Nanobody binding to an acidic site on Thermobacillus ADP-ribose pyrophosphatase

This site on ADP-ribose pyrophosphatase from Thermobacillus asks a binder to satisfy several kinds of chemistry in a small space. Acidic side chains are spread across loops and a stretch of strand, while the neighboring helix mixes positive, negative and hydrophobic residues. Any charge or polar group that a binder buries here gives up water and needs a partner in return. All structures and binding effects on this page are inferred by computation, and none has been observed experimentally.

Target sequence: MNPYPDYRIAVEAIIVHEGKVLLAKRADNGAWYVPAGKAKYEETPKEAVIREVREETNLEVDSIEELHVRAFKGRKASGDFYSVMFTYLVRPGNGDIRSFRLNDEHTEYAWAGRQELGDSRYDSLLPEVRRIVANVLSSRW

Starting nanobody (VHH) sequence: QVQLVESGGALVQPGGSLRLSCAASGFTLSNVILRWYRQAPGKEREWVAGMDLGYNSASYEDSVKGRFTISRDDARNTVYLQMNSLKPEDTAVYYCNVLDKKSYWGQGTQVTVSS

Structure prediction before any mutation:
């Protein structure tokens, strides 16, 4: 038995603009998330999150900082899979979101502040993501 | 003070080549992401290519793949964009950008592809 399973490299972006964080509702399961995706072969986690932000939101990254790294196990019909998730704090180019456009992977979005984060609409947001977002919204970002 | 200075923009005929330079001063180009953007008249600035200089990892927008190549000269603290098989739609002001924790922009260099 191989004691060293293969890991997917996953990334997620906490996109901050004017004291609010972008949340988006996935089309595939209806749950709220932050923009996220997987790294491609030969792509670093930073490159992956910059690309995923561009693809999912049409925003260019102007500021980037690693906030958190976690490993987790997921489950699909084809079996278990393992991921390492890199979480980045991201600010859009020159504080400008005029080019923002959500891609087809999502059905809704919201720029959520501290008070909005408590709305039951976001109950599907994973606890660890909620904790990270709450910390960002409590900081001077 | 951190500065980025682009150079090498010119008027060329379709099918021609140019090499753009991005020279940095006030910091060393290492462990940062260098990006090339372009902006055509009346259009939004768009990402063209980038390199994670810490890992020598390059990526390109689909329309320039195989035609454009990023390279670096660490001794001159400079990164290049080699542009081959130029097309009229490549006409734009080209900007160098460096992303560390924050991003820094150059002033741009004009590339014109026309007969």
């Amino acid at each position: 038995m191989n004691p060293y399973p293969d890991y997917r490299i996953a990334v997620e972006a906490i996109i901050v603009h004017e004291g609010k964080v972008l949340l988006a509702k996935r089309a595939d399961n209806g749950a709220w998330y932050v923009p996220a995706g997987k790294a491609k072969y030969e792509e670093t986690p930073k490159e992956a999150v910059i690309r995923e932000v561009r693809e999912e939101t049409n925003l260019e990254v102007d500021s980037i900082e690693e906030l958190h790294v976690r490993a987790f196990k997921g489950r699909k019909a084809s079996g278990d899979f393992y991921s390492v998730m890199f979480t980045y704090l991201v600010r859009p180019g020159n504080g400008d979101i005029r080019s923002f456009r959500l891609n087809d992977e999502h059905t809704e979005y919201a720029w959520a502040g501290r008070q909005e984060l408590g709305d039951s609409r976001y109950d599907s947001l994973l606890p660890e993501v909620r904790r990270i977002v709450a910390n960002v919204l409590s900081s001077r970002w | 003070q951190v500065q980025l200075v682009e150079s090498g923009g010119a008027l060329v005929q379709p099918g021609g080549s140019l090499r753009l330079s991005c020279a940095a001063s006030g910091f060393t180009l290492s462990n940062v992401i260098l990006r090339w953007y372009r902006q055509a008249p009346g259009k939004e600035r768009e990402w063209v290519a980038g390199m994670d200089l810490g890992y020598n990892s390059a990526s390109y927008e689909d329309s320039v793949k195989g035609r454009f190549t990023i390279s670096r000269d660490d001794a001159r603290n400079t990164v290049y964009l080699q542009m081959n098989s130029l097309k009229p739609e490549d006409t734009a002001v080209y900007y160098c950008n460096v992303l560390d924790k924050k991003s820094y922009w150059g002033q741009g260099t004009q590339v014109t592809v026309s007969s």

Numbering is sequential along each chain and follows no antibody scheme. In the starting model, the nanobody's CDR2 meets target E42, T44 and E47, and its CDR3 lies along the target strand that begins at D62. Binder I33 and R35 in CDR1 and Y37 and W47 in the framework cover the helix and the loop after it. All swaps are in the binder, and each mutant is compared with the parent, meaning the best design up to that point.

1. S57V changes a CDR2 serine that hydrogen-bonds to target E47 and to the backbone of target E42. If this swap goes ahead, the parent is predicted to remain the better binder. The mutant has no reliable bound pose. Valine lacks a hydroxyl, so the loss of those bonds may be the cost in this parent.

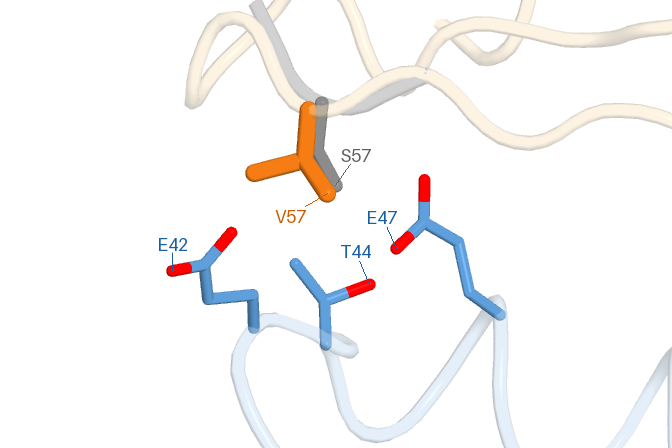
S57V near target E42, T44 and E47, with the old side chain in gray, the new one in orange and target residues in blue. The close-ups each come from a single predicted structure, whose polar contacts are dashed; only those that persist from model to model count as bonds in the text.

2. N31D/Y55N alters a CDR1 residue with no lasting target contact and a CDR2 tyrosine that rests against target T44. For the binder carrying these swaps, the computed association is favored over the parent's, and the mutant becomes the new parent. D31 still makes no consistent contact, and N55 rests on T44 as the tyrosine did. The contacts do not explain the gain, and neither swap can be credited alone.

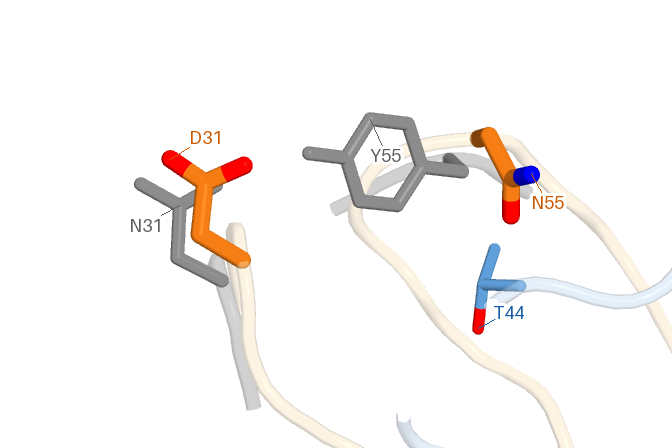
Y55N and N31D, shown with target T44.

3. G54K/N55F/S57V/K101L touches both CDR2 and CDR3. Binder G54 has no regular partner, N55 lies against target T44, and S57 bonds to target E42 and E47. Binder K101 pairs its backbone with target I64 and leans on target E65. The predicted binding verdict is much worsened, and the model cannot place the mutant with confidence. Losing both the serine hydroxyl and a positive charge beside E65 could contribute, but the four swaps cannot be separated.

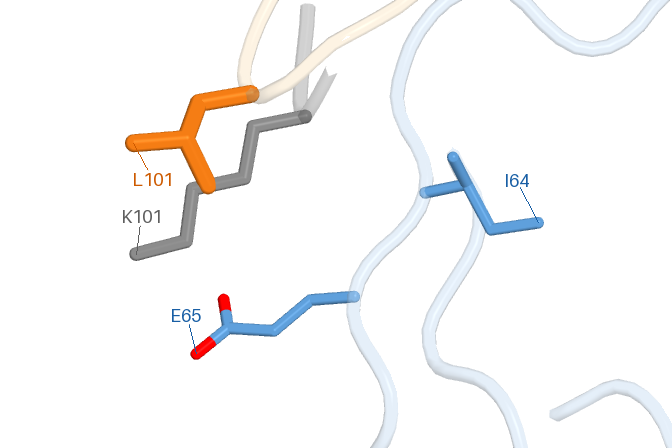
K101L overlaid on the earlier design's pose, with target I64 and E65.

4. K102L replaces a CDR3 lysine that only grazes target D62 and S63. When it is introduced, the modelled complex is far weaker, and no dependable pose emerges. So faint a contact does not account for so large an effect. The lysine may supply useful charge near the acidic strand or help the loop keep its shape.

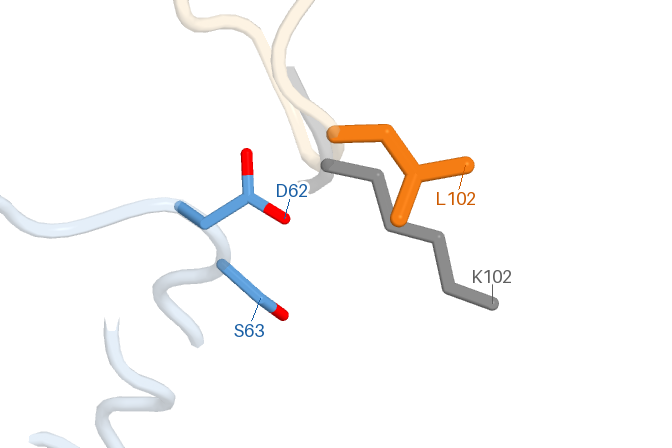
K102L beside target D62 and S63.

5. L99F enlarges the CDR3 leucine that sits against target I50, S63 and I64. With this swap, the parent is expected to be the better binder by a wide margin. The mutant's placement is uncertain. Phenylalanine is also hydrophobic, which suggests that the patch between helix and strand selects for shape and suits leucine better than a rigid ring.

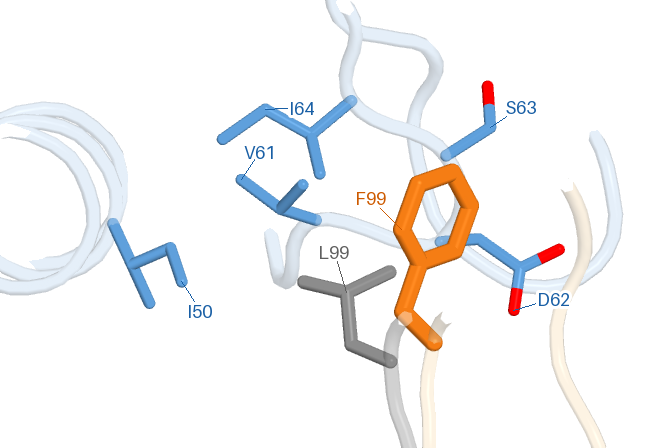
L99F overlaid on the earlier design's pose, with target I50 and V61 through I64.

6. G54S/N55Y/D100E/K101R restores the tyrosine at 55 and makes three modest changes. Binder G54 and D100 have no stable contacts, N55 rests on target T44, and K101 pairs with the backbone of target I64 while leaning on target E65. For this mutant, the predicted association is favored over the parent's, so all four swaps carry forward. R101 keeps the backbone bond and forms a salt bridge with E65. Y55 lies on T44, E100 brushes target K46 and I64, and S54 finds no steady partner. Arginine's long reach and broad guanidinium group suit a carboxylate, making the bridge a plausible source of the gain, although no mutant isolates it.

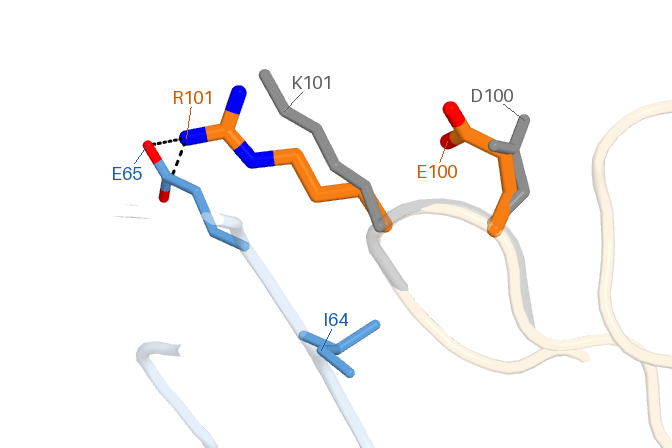
K101R and D100E, shown with target I64 and E65.

7. Y55F/L99I/E100D/R101I changes the tyrosine on target T44 and three consecutive CDR3 residues. Binder L99 contacts target I50, S63 and I64, E100 skims target K46 and I64, and R101 holds the I64 backbone bond and the E65 salt bridge. The computed binding verdict is sharply worsened, with no trustworthy pose. Isoleucine at 101 cannot form the bridge, and at 99 it moves the branch point next to the backbone. Either could matter, as could the other swaps.

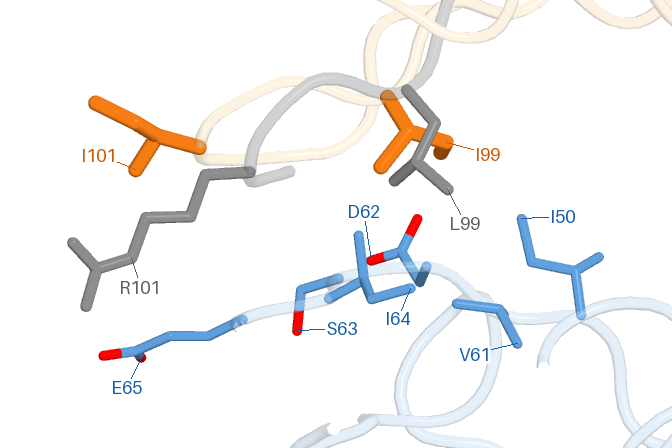
L99I and R101I overlaid on the earlier design's pose, with target I50 and V61 through E65.

8. L99V/R101I/K102H/S103L rewrites much of CDR3. Binder L99 sits on the target's I50/I64 patch, R101 bridges to target E65, and K102 lightly meets target D62 and S63. Binder S103 fits against D62, hydrogen-bonding to it both backbone to backbone and through a further bond. When these swaps are introduced, the complex is predicted to be much weaker, and its geometry is unresolved. Together they strip positive charge and a hydroxyl from a loop facing acids and shorten the side chain at 99, so several causes are possible.

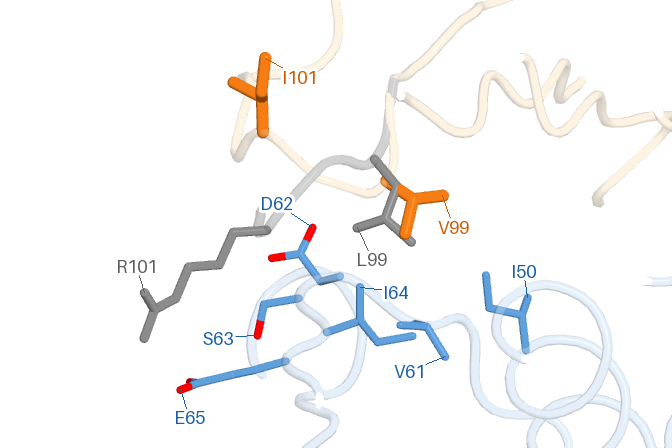
L99V and R101I overlaid on the earlier design's pose, with target I50 and V61 through E65.

9. L99Y/S103I replaces the leucine on target I50, S63 and I64 and the serine bonded to target D62. If the pair goes ahead, the parent should remain by far the better binder, according to the model. No convincing pose is found. The ring at 99 may fit poorly, as inferred for L99F, and isoleucine at 103 offers D62 no side-chain hydrogen bond.

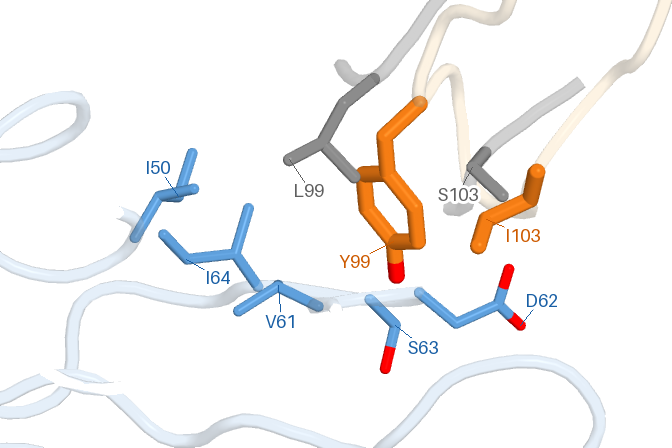
L99Y and S103I overlaid on the earlier design's pose, with target I50 and V61 through I64.

10. Y55F/S57T/L99I/S103A makes four conservative swaps. Binder Y55 lies on target T44, S57 bonds to target E47, L99 meets target I50, S63 and I64, and S103 bonds to target D62. For the binder carrying them, the predicted association is strongly disfavored relative to the parent's, and the pose is in doubt. Chemically similar residues are not necessarily interchangeable: this set removes hydroxyls at 55 and 103 and changes the branching at 57 and 99. Which change matters most is unknown.

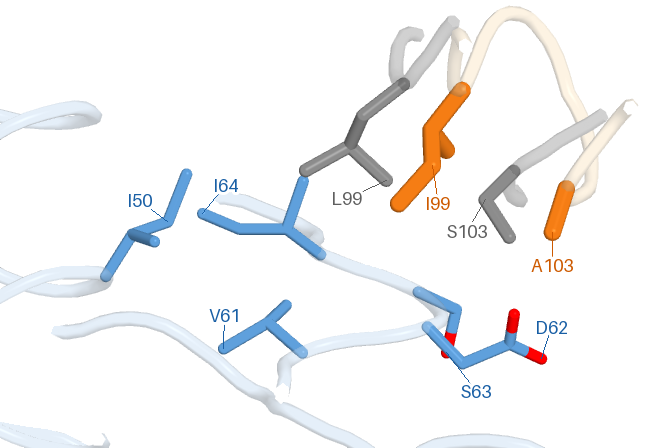
L99I and S103A overlaid on the earlier design's pose, with target I50 and V61 through I64.

11. S57Y/K102N changes the serine bonded to target E47 and the lysine at the fringe of target D62 and S63. The modelled binding verdict is greatly worsened, and the mutant cannot be positioned reliably. Tyrosine may be too bulky at 57, but the earlier K102L result suggests that losing the lysine could be enough.

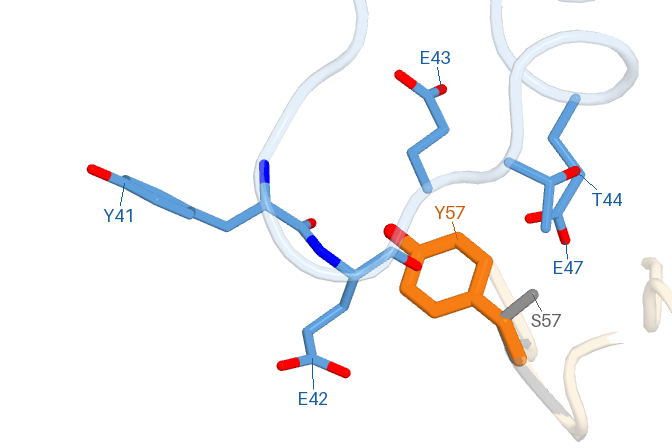
S57Y overlaid on the earlier design's pose, with target Y41 through T44 and E47.

12. S57V returns, now in a parent whose S57 bonds to target E47 but no longer to the backbone of target E42. When it is introduced here, the predicted complex is about as tight as before, and the parent is kept. V57 makes only glancing contact with E42 and E47. The serine may have less to lose here than in mutant 1, so the value of its hydroxyl seems to depend on the rest of the binder.

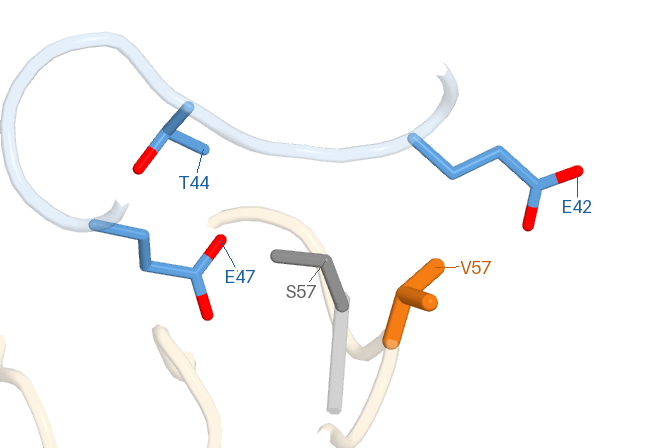
S57V near target E42, T44 and E47.

13. N56G removes a CDR2 side chain that has no consistent contact with the target. If this swap goes ahead, the parent is predicted to be outperformed, so the mutant takes its place. G56 makes no steady contact either. In the new model, neighboring binder Y55 hydrogen-bonds to target E42 and lies against both E42 and T44. Glycine allows backbone angles that other residues resist, and it may help indirectly by letting the loop settle.

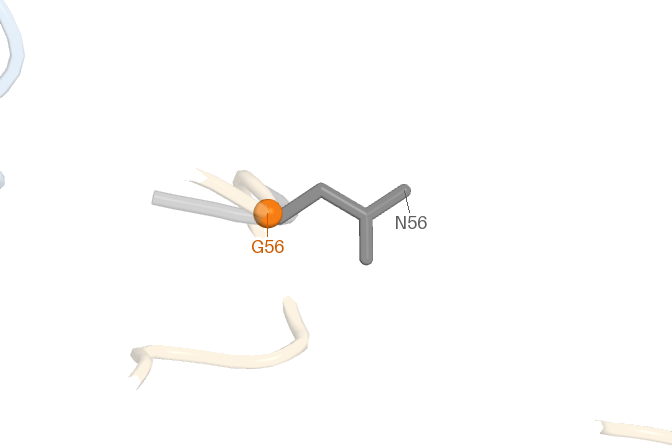
N56G, with no target residue close enough to be drawn.

14. L99K/S103L alters the leucine now resting on target I50 and I64 and the serine bonded to target D62. For the binder carrying this pair, the computed association is heavily disfavored relative to the parent's, and no credible pose results. The swaps would put a charge against hydrophobic residues and a hydrocarbon against a carboxylate. Either mismatch could be responsible.

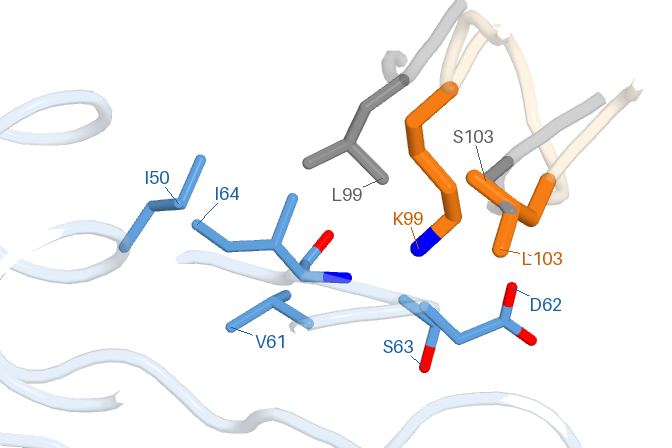
L99K and S103L overlaid on the earlier design's pose, with target I50 and V61 through I64.

15. L99Y/R101I replaces the leucine on target I50 and I64 and the arginine that bonds to the I64 backbone and bridges to target E65. The predicted binding verdict is severely worsened, with the pose left undetermined. A poorly fitting ring and the loss of the salt bridge are both reasonable explanations, and this mutant does not distinguish them.

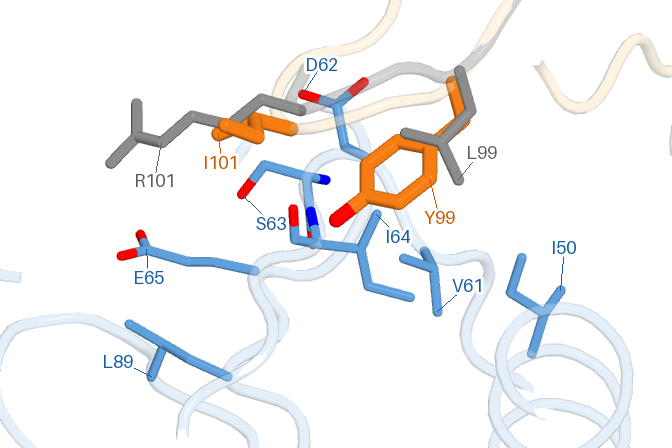
L99Y and R101I overlaid on the earlier design's pose, with target I50, V61 through E65, and L89.

16. R35Q/Y55A/R101K/S103K reaches all three CDRs. Binder R35 hydrogen-bonds to the backbone of target V61 while sitting close to the like-charged target R54. Binder Y55 engages target E42 and T44, R101 engages target I64 and E65, and S103 bonds to target D62. When these swaps are introduced, the complex is expected to be far weaker, and the model settles on no firm pose. Any relief of repulsion at 35 may be outweighed by disrupted contacts there or elsewhere. Lysine at 101 was tolerated in earlier parents, so it is unlikely to be the whole cause.

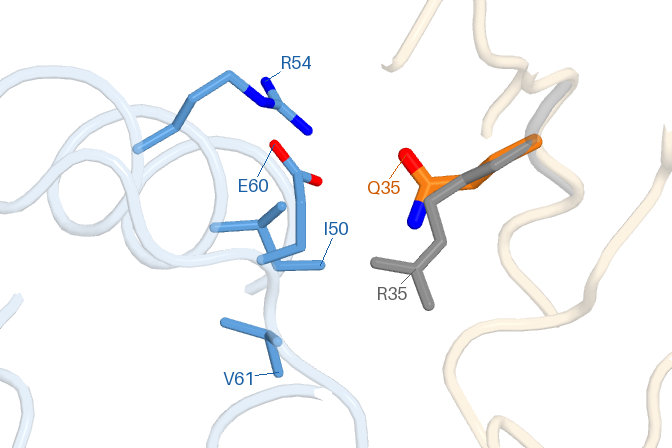
R35Q overlaid on the earlier design's pose, with target I50, R54, E60 and V61.

The best design overall is mutant 13, which differs from the start by N31D/G54S/N56G/D100E/K101R. It is predicted to bind far better than the starting nanobody, and its interface is modelled with confidence.

Final nanobody sequence: QVQLVESGGALVQPGGSLRLSCAASGFTLSDVILRWYRQAPGKEREWVAGMDLSYGSASYEDSVKGRFTISRDDARNTVYLQMNSLKPEDTAVYYCNVLERKSYWGQGTQVTVSS

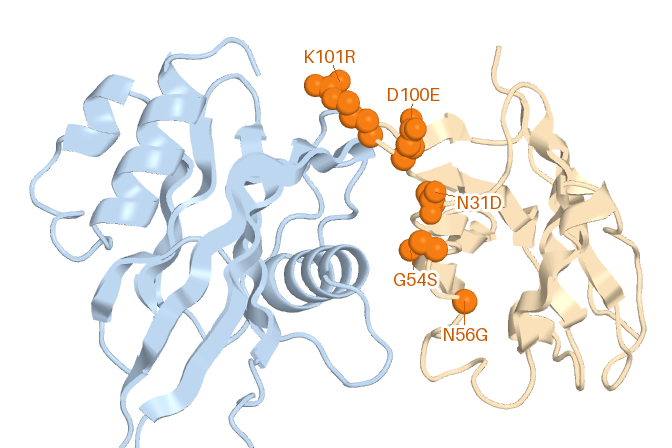
The whole final complex, with the target in pale blue, the binder in pale orange and the side chains that differ from the start as orange spheres.

Along the target strand, the predictions favor a CDR3 that pairs its backbone with D62 and I64 and presents matching side chains. That means leucine at binder 99 against target I50 and I64, arginine at 101 for target E65, lysine at 102 against target S63, and a small hydrogen-bonding serine at 103 for target D62. Single swaps support L99 and K102, while the evidence for R101 and S103 comes from contacts and combined swaps.

In CDR2, the predictions favor glycine at 56, alongside a tyrosine at 55 that reaches target E42 and T44, although asparagine also served at 55 in one parent. Position 57 accepts serine or, in one background, valine. Other contacts persist without having been varied: binder I33 on target K46, Y37 bonded to target E60, W47 on target R54, and D52 bonded to target T44 and the E47 region. Binder R35 keeps its bond to the backbone of target V61. Like charges remain close, binder R35 to target R54 and binder D52 to target E47, and no mutant shows that removing them helps.

The predictions argue against replacing L99, since every mutant with an aromatic, beta-branched or charged residue there fares much worse, though mostly in company with other swaps. They likewise disfavor trading the basic and polar residues at 101 to 103 for hydrophobic ones, even where the original side chain seems to make little contact.